A nanobody against an LprI family protein from Pantoea

The surface we are looking at is a largely helical patch on a lysozyme inhibitor LprI family protein from Pantoea. It offers aromatic and aliphatic side chains, with polar and charged groups among them, and our binder, a nanobody of 125 residues, covers it mainly with its CDR2 and CDR3 loops.

The target, possibly one domain of the full protein, is: MYGSQKKLGEQYAGIVVDTQRNWLKFRDGQCHLEAFAAKEGSNPYDFTTNLCIYRMDTERTAVLKLLPY

The starting nanobody is: QVQLVESGGGSVQAGGSLRLSCAASGYTVSTNINGWFRQAPGKEREGVAALVAPANLYYYADSVKGRFTVSLDNAKNTVYLQMNSLKPEDTALYYCAATSGYYFTPITAGNIDYWGQGTQVTVSA

Co-folded model of the target and the binder:
């Protein structure tokens, strides 16, 4: 019983890590798309990407609170 | 109803300073995005400066960075644009802009919920 519960906990933790890694790739891609019209390295580009990251991280934090813990 | 009322525009000689104010009602400046846009005759409206107060993020167009400063006063629910070292090229109609969503882009006026009527700034050589 204890070994089976530890395996399930490790499985859950592994899914969380993979999910977060994939979400970070998605966030970075989305923010690149939002800033695509601006020249990379310009003030509009930097502001647009930073605002996008702030928005998506804020929304992600709320979603993560839905996870069992 | 949301209202944005600009003031502080006028005429000034090159090298001078002006401070624009945008008094907001029906809308809280400290929890949203506030920006300044300008439109010179024969040109498209361009984003000049913006402040995302909750994120402490600032935007300045390359042409004004180092000379213009955006700030806010929570007690007066007012956003300011301090314009120093003014140049004739800064001559334009200046608009206060606000949005409650974090989908603002300074490249275009997209996703702006509220606009002021504009205040004229004229800089003579």
């Amino acid at each position: 019983m204890y070994g089976s519960q530890k395996k399930l906990g490790e499985q859950y933790a592994g899914i969380v890590v993979d999910t977060q890694r994939n979400w970070l790739k998605f966030r970075d891609g989305q923010c690149h798309l939002e800033a695509f019209a601006a020249k990379e390295g310009s003030n509009p580009y930097d502001f647009t990407t930073n605002l996008c990251i702030y928005r998506m991280d804020t929304e992600r934090t709320a979603v993560l609170k839905l996870l069992p813990y | 109803q949301v209202q944005l009322v600009e003031s502080g525009g006028g005429s000034v000689q090159a090298g001078g300073s002006l401070r624009l104010s945008c008094a907001a009602s029906g809308y809280t400046v400290s929890t949203n995005i506030n920006g300044w846009f300008r439109q010179a005759p024969g040109k498209e409206r361009e984003g000049v400066a913006a402040l995302v107060a909750p994120a402490n993020l600032y935007y300045y167009a390359d042409s004004v960075k180092g000379r213009f400063t955006v700030s806010l006063d929570n007690a007066k629910n007012t956003v300011y644009l301090q314009m120093n070292s003014l140049k004739p090229e800064d001559t334009a109609l200046y608009y206060c802009a606000a949005t409650s969503g974090y989908y603002f882009t300074p490249i275009t006026a997209g996703n702006i919920d509220y606009w002021g009527q504009g205040t004229q700034v004229t800089v003579s050589a």

Numbering is sequential along each chain and follows no antibody scheme. Every structure and every effect on binding here is computed, not measured. Mutations are always in the binder, and each mutant is built on and compared with the best design so far, which we call the reference.

We begin in CDR3. Introduced into this binder, I107T is a predicted improvement for binding. The isoleucine lies against the target's Ala37, Ala38 and Pro44; the smaller, more polar threonine keeps only Pro44, while the binder's Lys65 gains a hydrogen bond to the target's Asn43. A large greasy side chain seems unnecessary here, and this mutant becomes the reference.

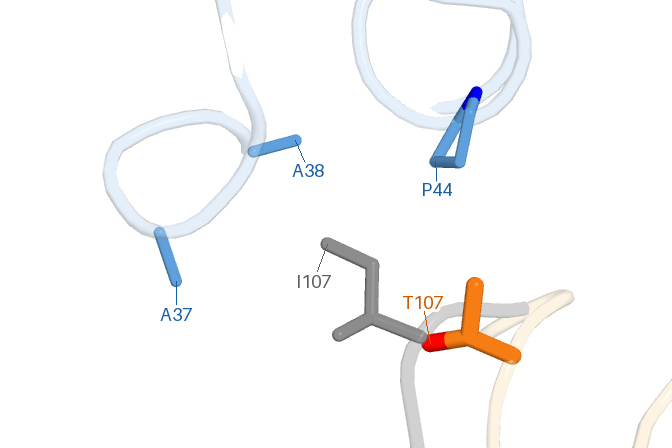
I107T beside the target's Ala37, Ala38 and Pro44, with the old side chain gray, the new one orange and target residues blue. These views use one predicted model apiece and draw its polar contacts as dashes; only those that persist from model to model count as bonds in the text.

Should the binder carry P54K in CDR2 and Y103P in CDR3, its affinity is predicted to rise. Position 54 only grazes the target's Tyr54 with either residue. At 103, proline gives up the tyrosine's packing on the target's Arg55 and hydrogen bond to its Glu59, and merely brushes its Glu34. The binder's Phe104 gains contact with the target's Leu51, but its Tyr102 loses contacts. This hardly explains the gain, but both mutations are carried forward.

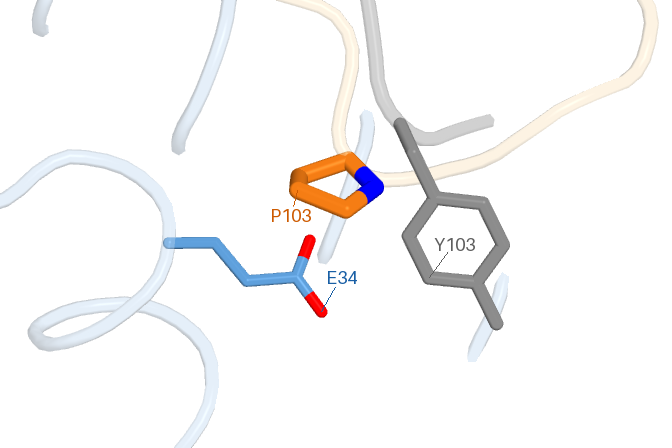
Y103P near the target's Glu34, with the old binder laid onto the new pose.

Next come V52A in CDR2 with G101N and T105I in CDR3, and modelled binding is enhanced. Alanine withdraws from the target's Phe47 and Leu51, position 101 still has no steady contact, and the new isoleucine reaches the target's Ala37. The binder's Lys54 and Phe104 gain backbone hydrogen bonds to the target's Tyr54 and Thr48 respectively, while its Tyr60 loses one to Asn43. We cannot divide the credit, and all three join the reference.

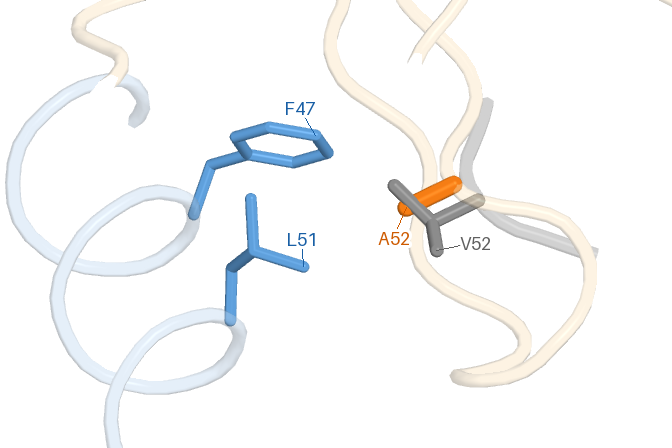
V52A beside the target's Phe47 and Leu51.

For A50R and L57W in CDR2 with Y102F in CDR3, the predicted change is a large decrease. No reliable pose emerges. In the reference, the binder's Ala50 and Leu57 both rest on the target's Phe47, and Leu57 also covers its Asn50 and Leu51. Two much larger residues may crowd that surface, though the lost hydroxyl at 102 could contribute. We keep the reference.

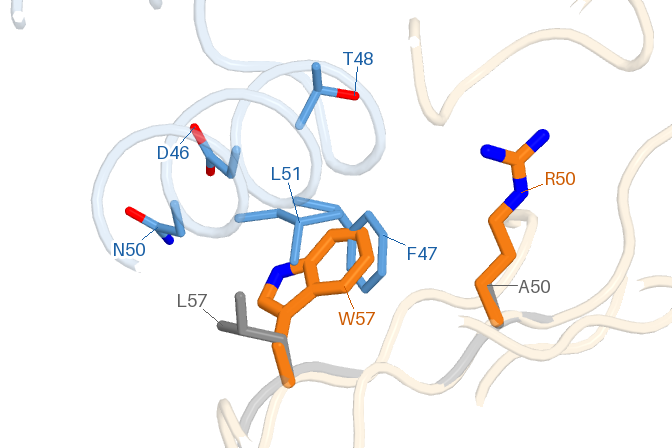
L57W and A50R laid onto the earlier pose, around the target's Phe47, Asn50 and Leu51.

If Y58Q, in CDR2, is tested, it should come out level with the reference. Tyrosine and glutamine both just skim the target's Phe47, so the ring probably contributes little. The mutation is not adopted.

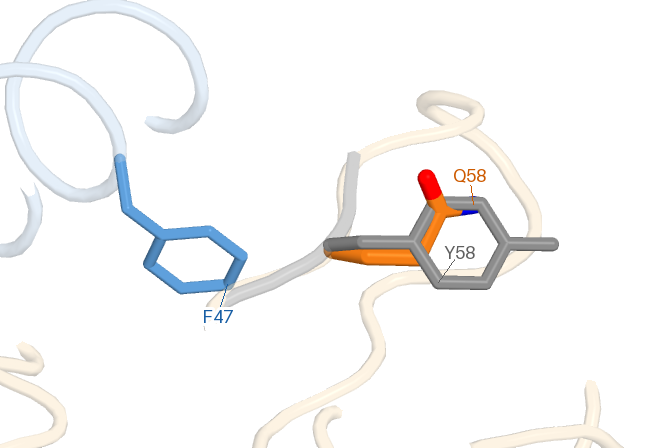
Y58Q near the target's Phe47.

Carrying A55L in CDR2 and Y102F, the modelled complex appears far less stable than the reference. Leucine adds the target's Leu51 to the alanine's contact with Tyr54, and phenylalanine packs on the target's Leu51 and Arg55 as tyrosine does. But the binder's Lys54 loses its hold on the target's Tyr54, and its Asp62 loses a hydrogen bond to Asn43. Extra bulk may displace CDR2, although neither mutation is isolated. Both are dropped.

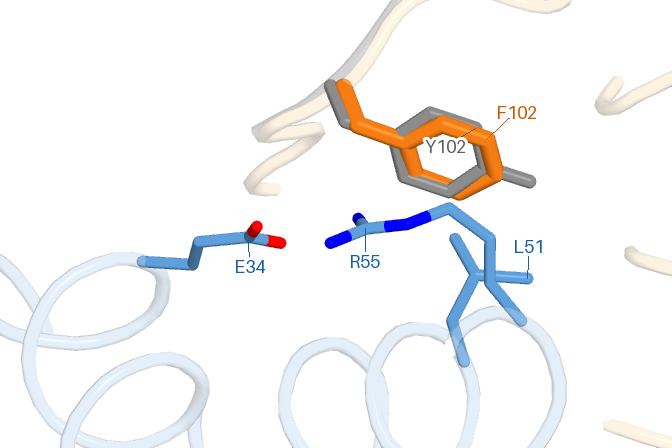
Y102F among the target's Glu34, Leu51 and Arg55.

Introduced on its own, F104M in CDR3 is predicted to be neutral for binding. Packing moves from the target's Phe47 to its Leu51, and the backbone hydrogen bond to its Thr48 survives. An aromatic ring is apparently optional here. The reference stays.

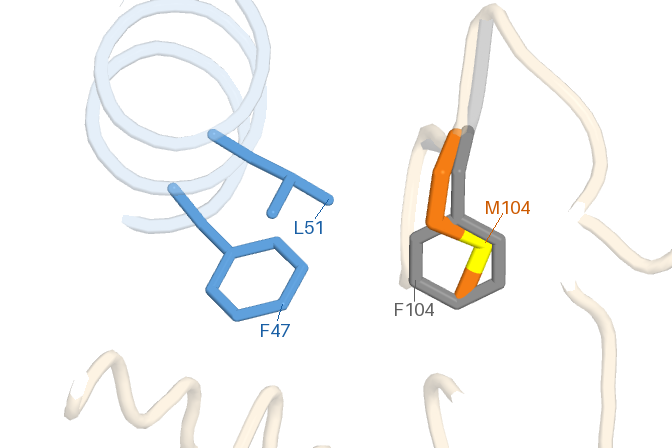
F104M beside the target's Phe47 and Leu51.

Should the binder carry Y102H, its computed affinity holds steady. Histidine keeps the contact with the target's Arg55 and lets go of its Leu51, so a smaller polar ring seems tolerated in this background. We retain the tyrosine.

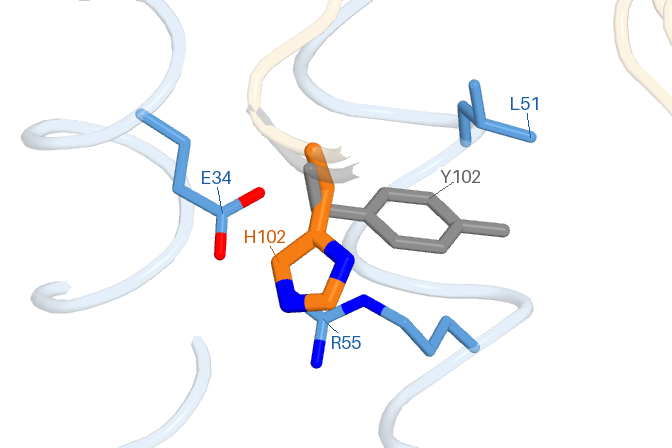
Y102H among the target's Glu34, Leu51 and Arg55.

Now take P103S, for which predicted binding is enhanced. By this stage the proline packs on the target's Glu34, and serine turns that contact into a hydrogen bond, as suits a hydroxyl facing a carboxylate. The binder's Tyr102 regains packing on the target's Tyr54 and a backbone hydrogen bond to Arg55, perhaps because the loop is freer. The binder's Tyr60 also recovers its bond to the target's Asn43, while its Lys54 loses one to Tyr54. Serine enters the reference.

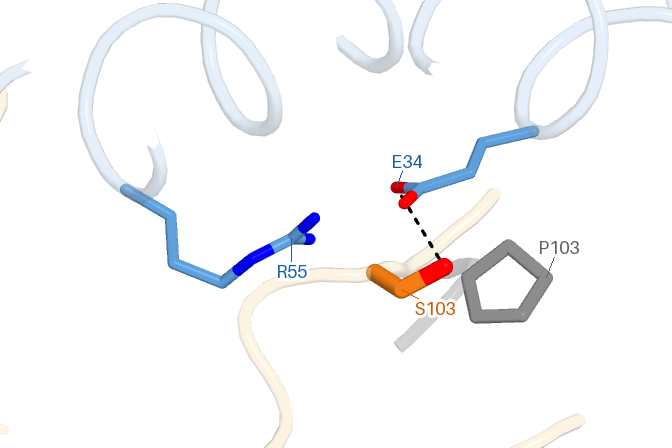
P103S near the target's Glu34 and Arg55.

With L57P and Y58W in CDR2 and I105V in CDR3, computed binding falls sharply. Proline touches the same target residues as leucine, tryptophan only grazes the target's Phe47, and valine loosens the contact with its Thr48. Some contacts appear elsewhere, but the binder's Tyr60, Tyr102 and Phe104 all lose backbone hydrogen bonds to the target. Proline may distort CDR2, though that is only an inference. None is kept.

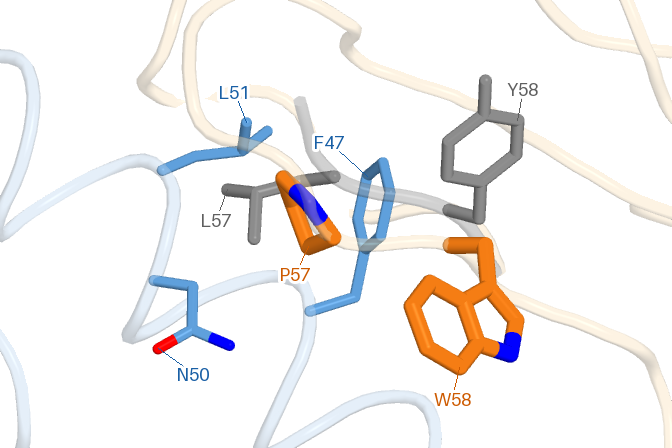
L57P and Y58W beside the target's Phe47, Asn50 and Leu51.

If we test I33V in CDR1, N56G in CDR2, and F104I and I112F in CDR3, the mutant should come out ahead of the reference. Valine touches the target's Phe47 as well as Leu51. Isoleucine at 104 trades the target's Phe47 for Leu51 and keeps the backbone bond to Thr48. Positions 56 and 112 have no steady contact before or after. The binder's Ala50 settles on the target's Phe47, and its Ile105 on Ala37 and Ala38, suggesting a closer hydrophobic fit. All four go forward together.

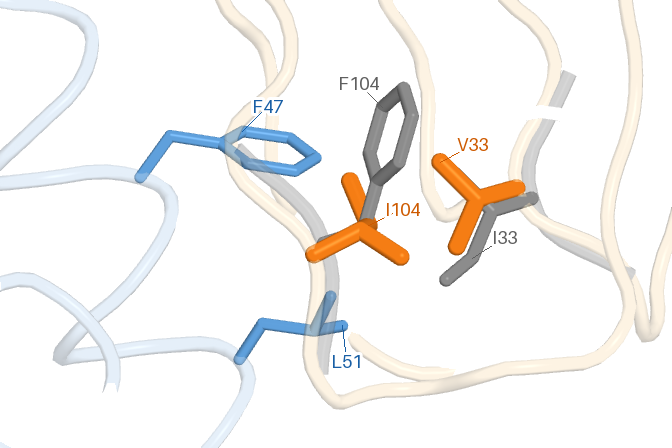
F104I and I33V beside the target's Phe47 and Leu51.

Carrying A55D and Y59R in CDR2 with Y102F and S103L in CDR3, the complex is predicted to be far less stable. The model cannot place it with confidence. Charges replace binder residues that pack on the target's Tyr54 and on its Asn43, Pro44 and Phe47, and leucine cannot make the serine's hydrogen bond to the target's Glu34. Any of these could be costly, and the reference stands.

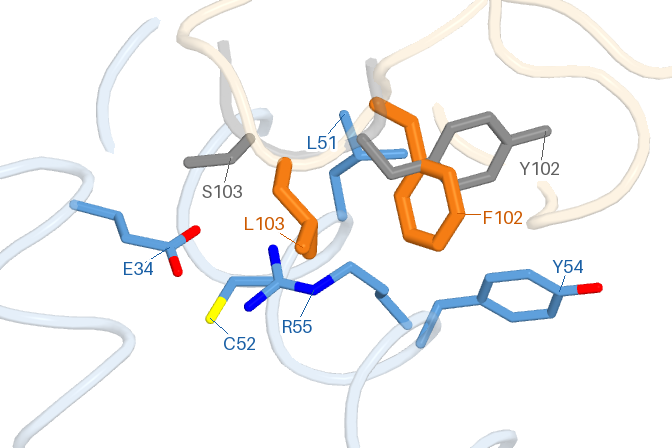
Y102F and S103L laid onto the earlier pose, near the target's Glu34, Leu51, Tyr54 and Arg55.

Introduced alone, I105L is expected to leave binding about the same. Leucine holds the target's Thr48 but leaves its Ala37 and Ala38, so those two contacts seem dispensable. We stay with isoleucine.

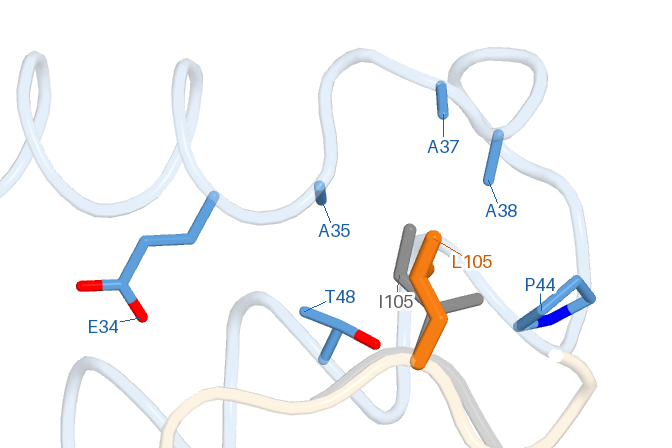
I105L near the target's Ala37, Ala38 and Thr48.

Should the binder carry A55P, Y59N, Y102M and I105A, its predicted affinity falls steeply. Proline still meets the target's Tyr54. Asparagine hydrogen-bonds to the target's Asn43 but abandons Pro44, methionine loses the target's Tyr54, and alanine scarcely reaches its Thr48. The binder's framework residues Tyr60 and Asp62 also lose their bonds to Asn43. One new hydrogen bond apparently cannot repay these losses, and we discard the set.

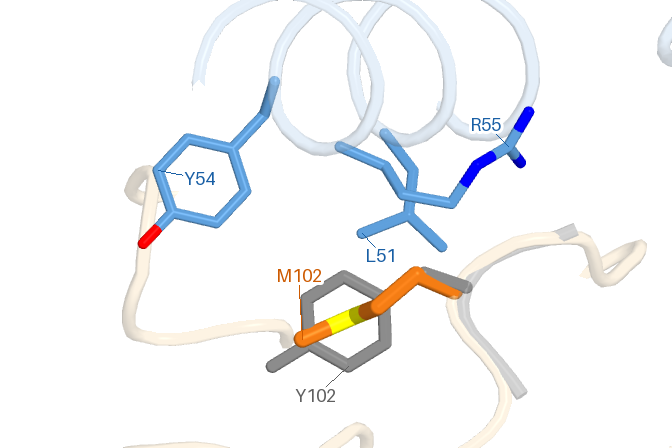
Y102M beside the target's Leu51, Tyr54 and Arg55.

The next mutant combines Y59T, Y102F, I104D and P106I, and modelled binding is greatly diminished. There is no trustworthy pose to inspect. Aspartate brings a charge where isoleucine meets the target's Leu51, and the binder loses both rings, Tyr59 and Pro106, that cover the target's Pro44 and Phe47. These are plausible causes that we cannot separate. The reference is unchanged.

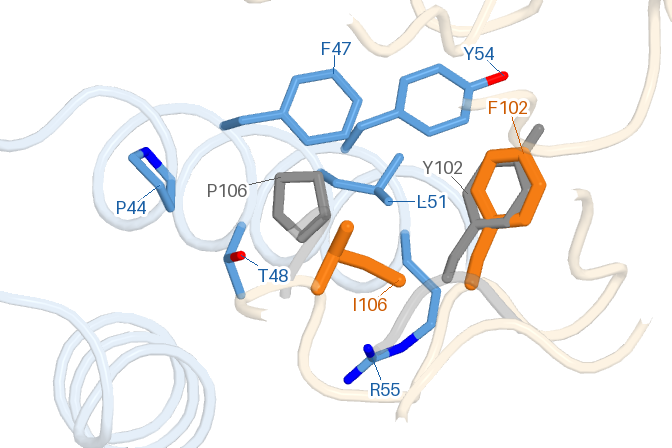
Y102F and P106I with the target's Pro44, Phe47, Leu51, Tyr54 and Arg55.

For L57S with Y59S, the computed change in binding is a large decrease. Again the pose is uncertain. Together the original side chains span the target's Asn43, Pro44, Phe47, Asn50 and Leu51, and two small polar serines probably leave too much of that uncovered. Neither is adopted.

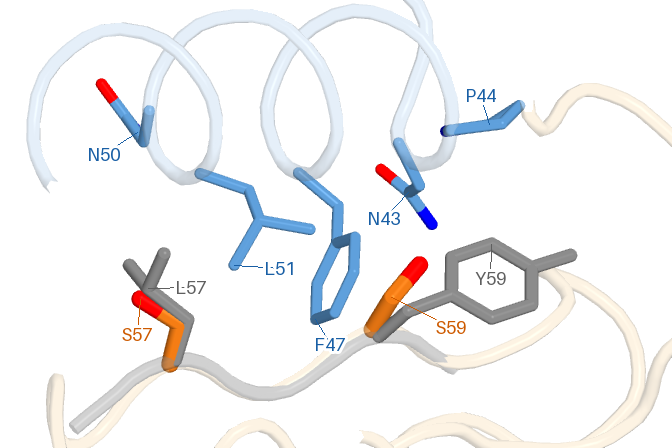
L57S and Y59S laid onto the earlier pose, over the target's Asn43, Pro44, Phe47, Asn50 and Leu51.

If Y59D and Y102F are tested together, they should come out behind the reference. Aspartate keeps the target's Asn43 and Phe47 but loses Pro44, whereas phenylalanine reproduces all the contacts of the tyrosine at 102. That points toward position 59 without proving it. We keep both tyrosines.

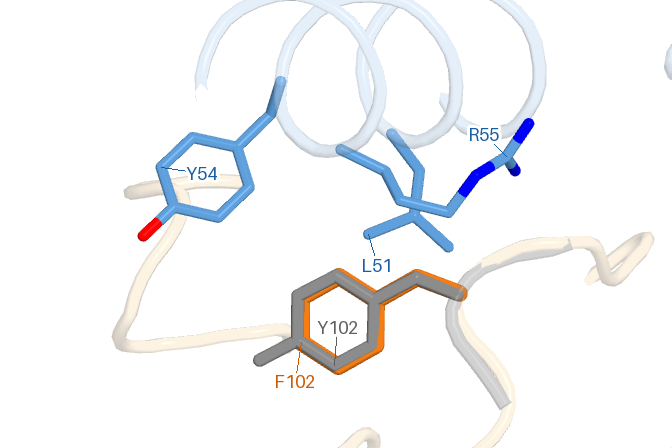
Y102F beside the target's Leu51, Tyr54 and Arg55.

Carrying A50T, A55W, Y59F and I105E, the modelled complex appears far less stable than the reference. It has no dependable pose. Larger residues replace the alanines against the target's Phe47 and Tyr54, position 59 loses its hydroxyl, and a charge replaces the isoleucine lying on the target's Ala37, Ala38 and Thr48. Crowding or a poorly placed charge could be responsible. These too are left behind.

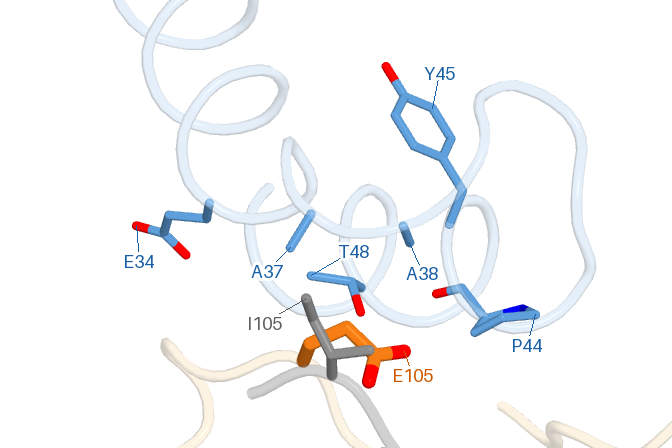
I105E laid onto the earlier pose, near the target's Glu34, Ala37, Ala38 and Thr48.

The best design overall therefore carries I33V, V52A, P54K, N56G, G101N, Y103S, F104I, T105I, I107T and I112F. It is predicted to bind far better than the start, with a confidently modelled interface.

Its sequence is: QVQLVESGGGSVQAGGSLRLSCAASGYTVSTNVNGWFRQAPGKEREGVAALAAKAGLYYYADSVKGRFTVSLDNAKNTVYLQMNSLKPEDTALYYCAATSNYSIIPTTAGNFDYWGQGTQVTVSA

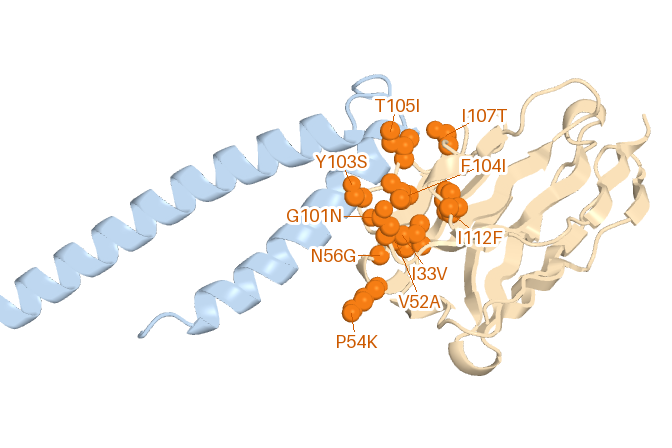
The whole final complex, with the target pale blue, the binder pale orange and the side chains that differ from the start as orange spheres.

So what does this target want? The predictions favor a close hydrophobic cover over its Pro44, Phe47 and Leu51. On the binder, that means valine at 33, alanines at 50 and 52, leucine at 57, tyrosine at 59 and proline at 106, with alanine at 55 against the target's Tyr54. Binder positions 104 and 105 suit hydrophobic side chains and allow some choice: isoleucine, phenylalanine or methionine at 104, and isoleucine or leucine at 105.

Around that cover, the predictions favor serine at binder position 103 for the target's Glu34, tyrosine or perhaps histidine at 102 against its Arg55, and threonine at 107 beside its Pro44. They also favor keeping the hydrogen bonds from the binder's Tyr60 and Asp62 to the target's Asn43, and from the backbone at 104 to its Thr48.

They argue against enlarging the binder's Ala50 or Ala55, replacing its Leu57 or Tyr59, and putting charges on the hydrophobic contacts. Y102F also appears only in mutants predicted to bind worse. All these warnings come from combined mutations, so the cost of any single one remains uncertain.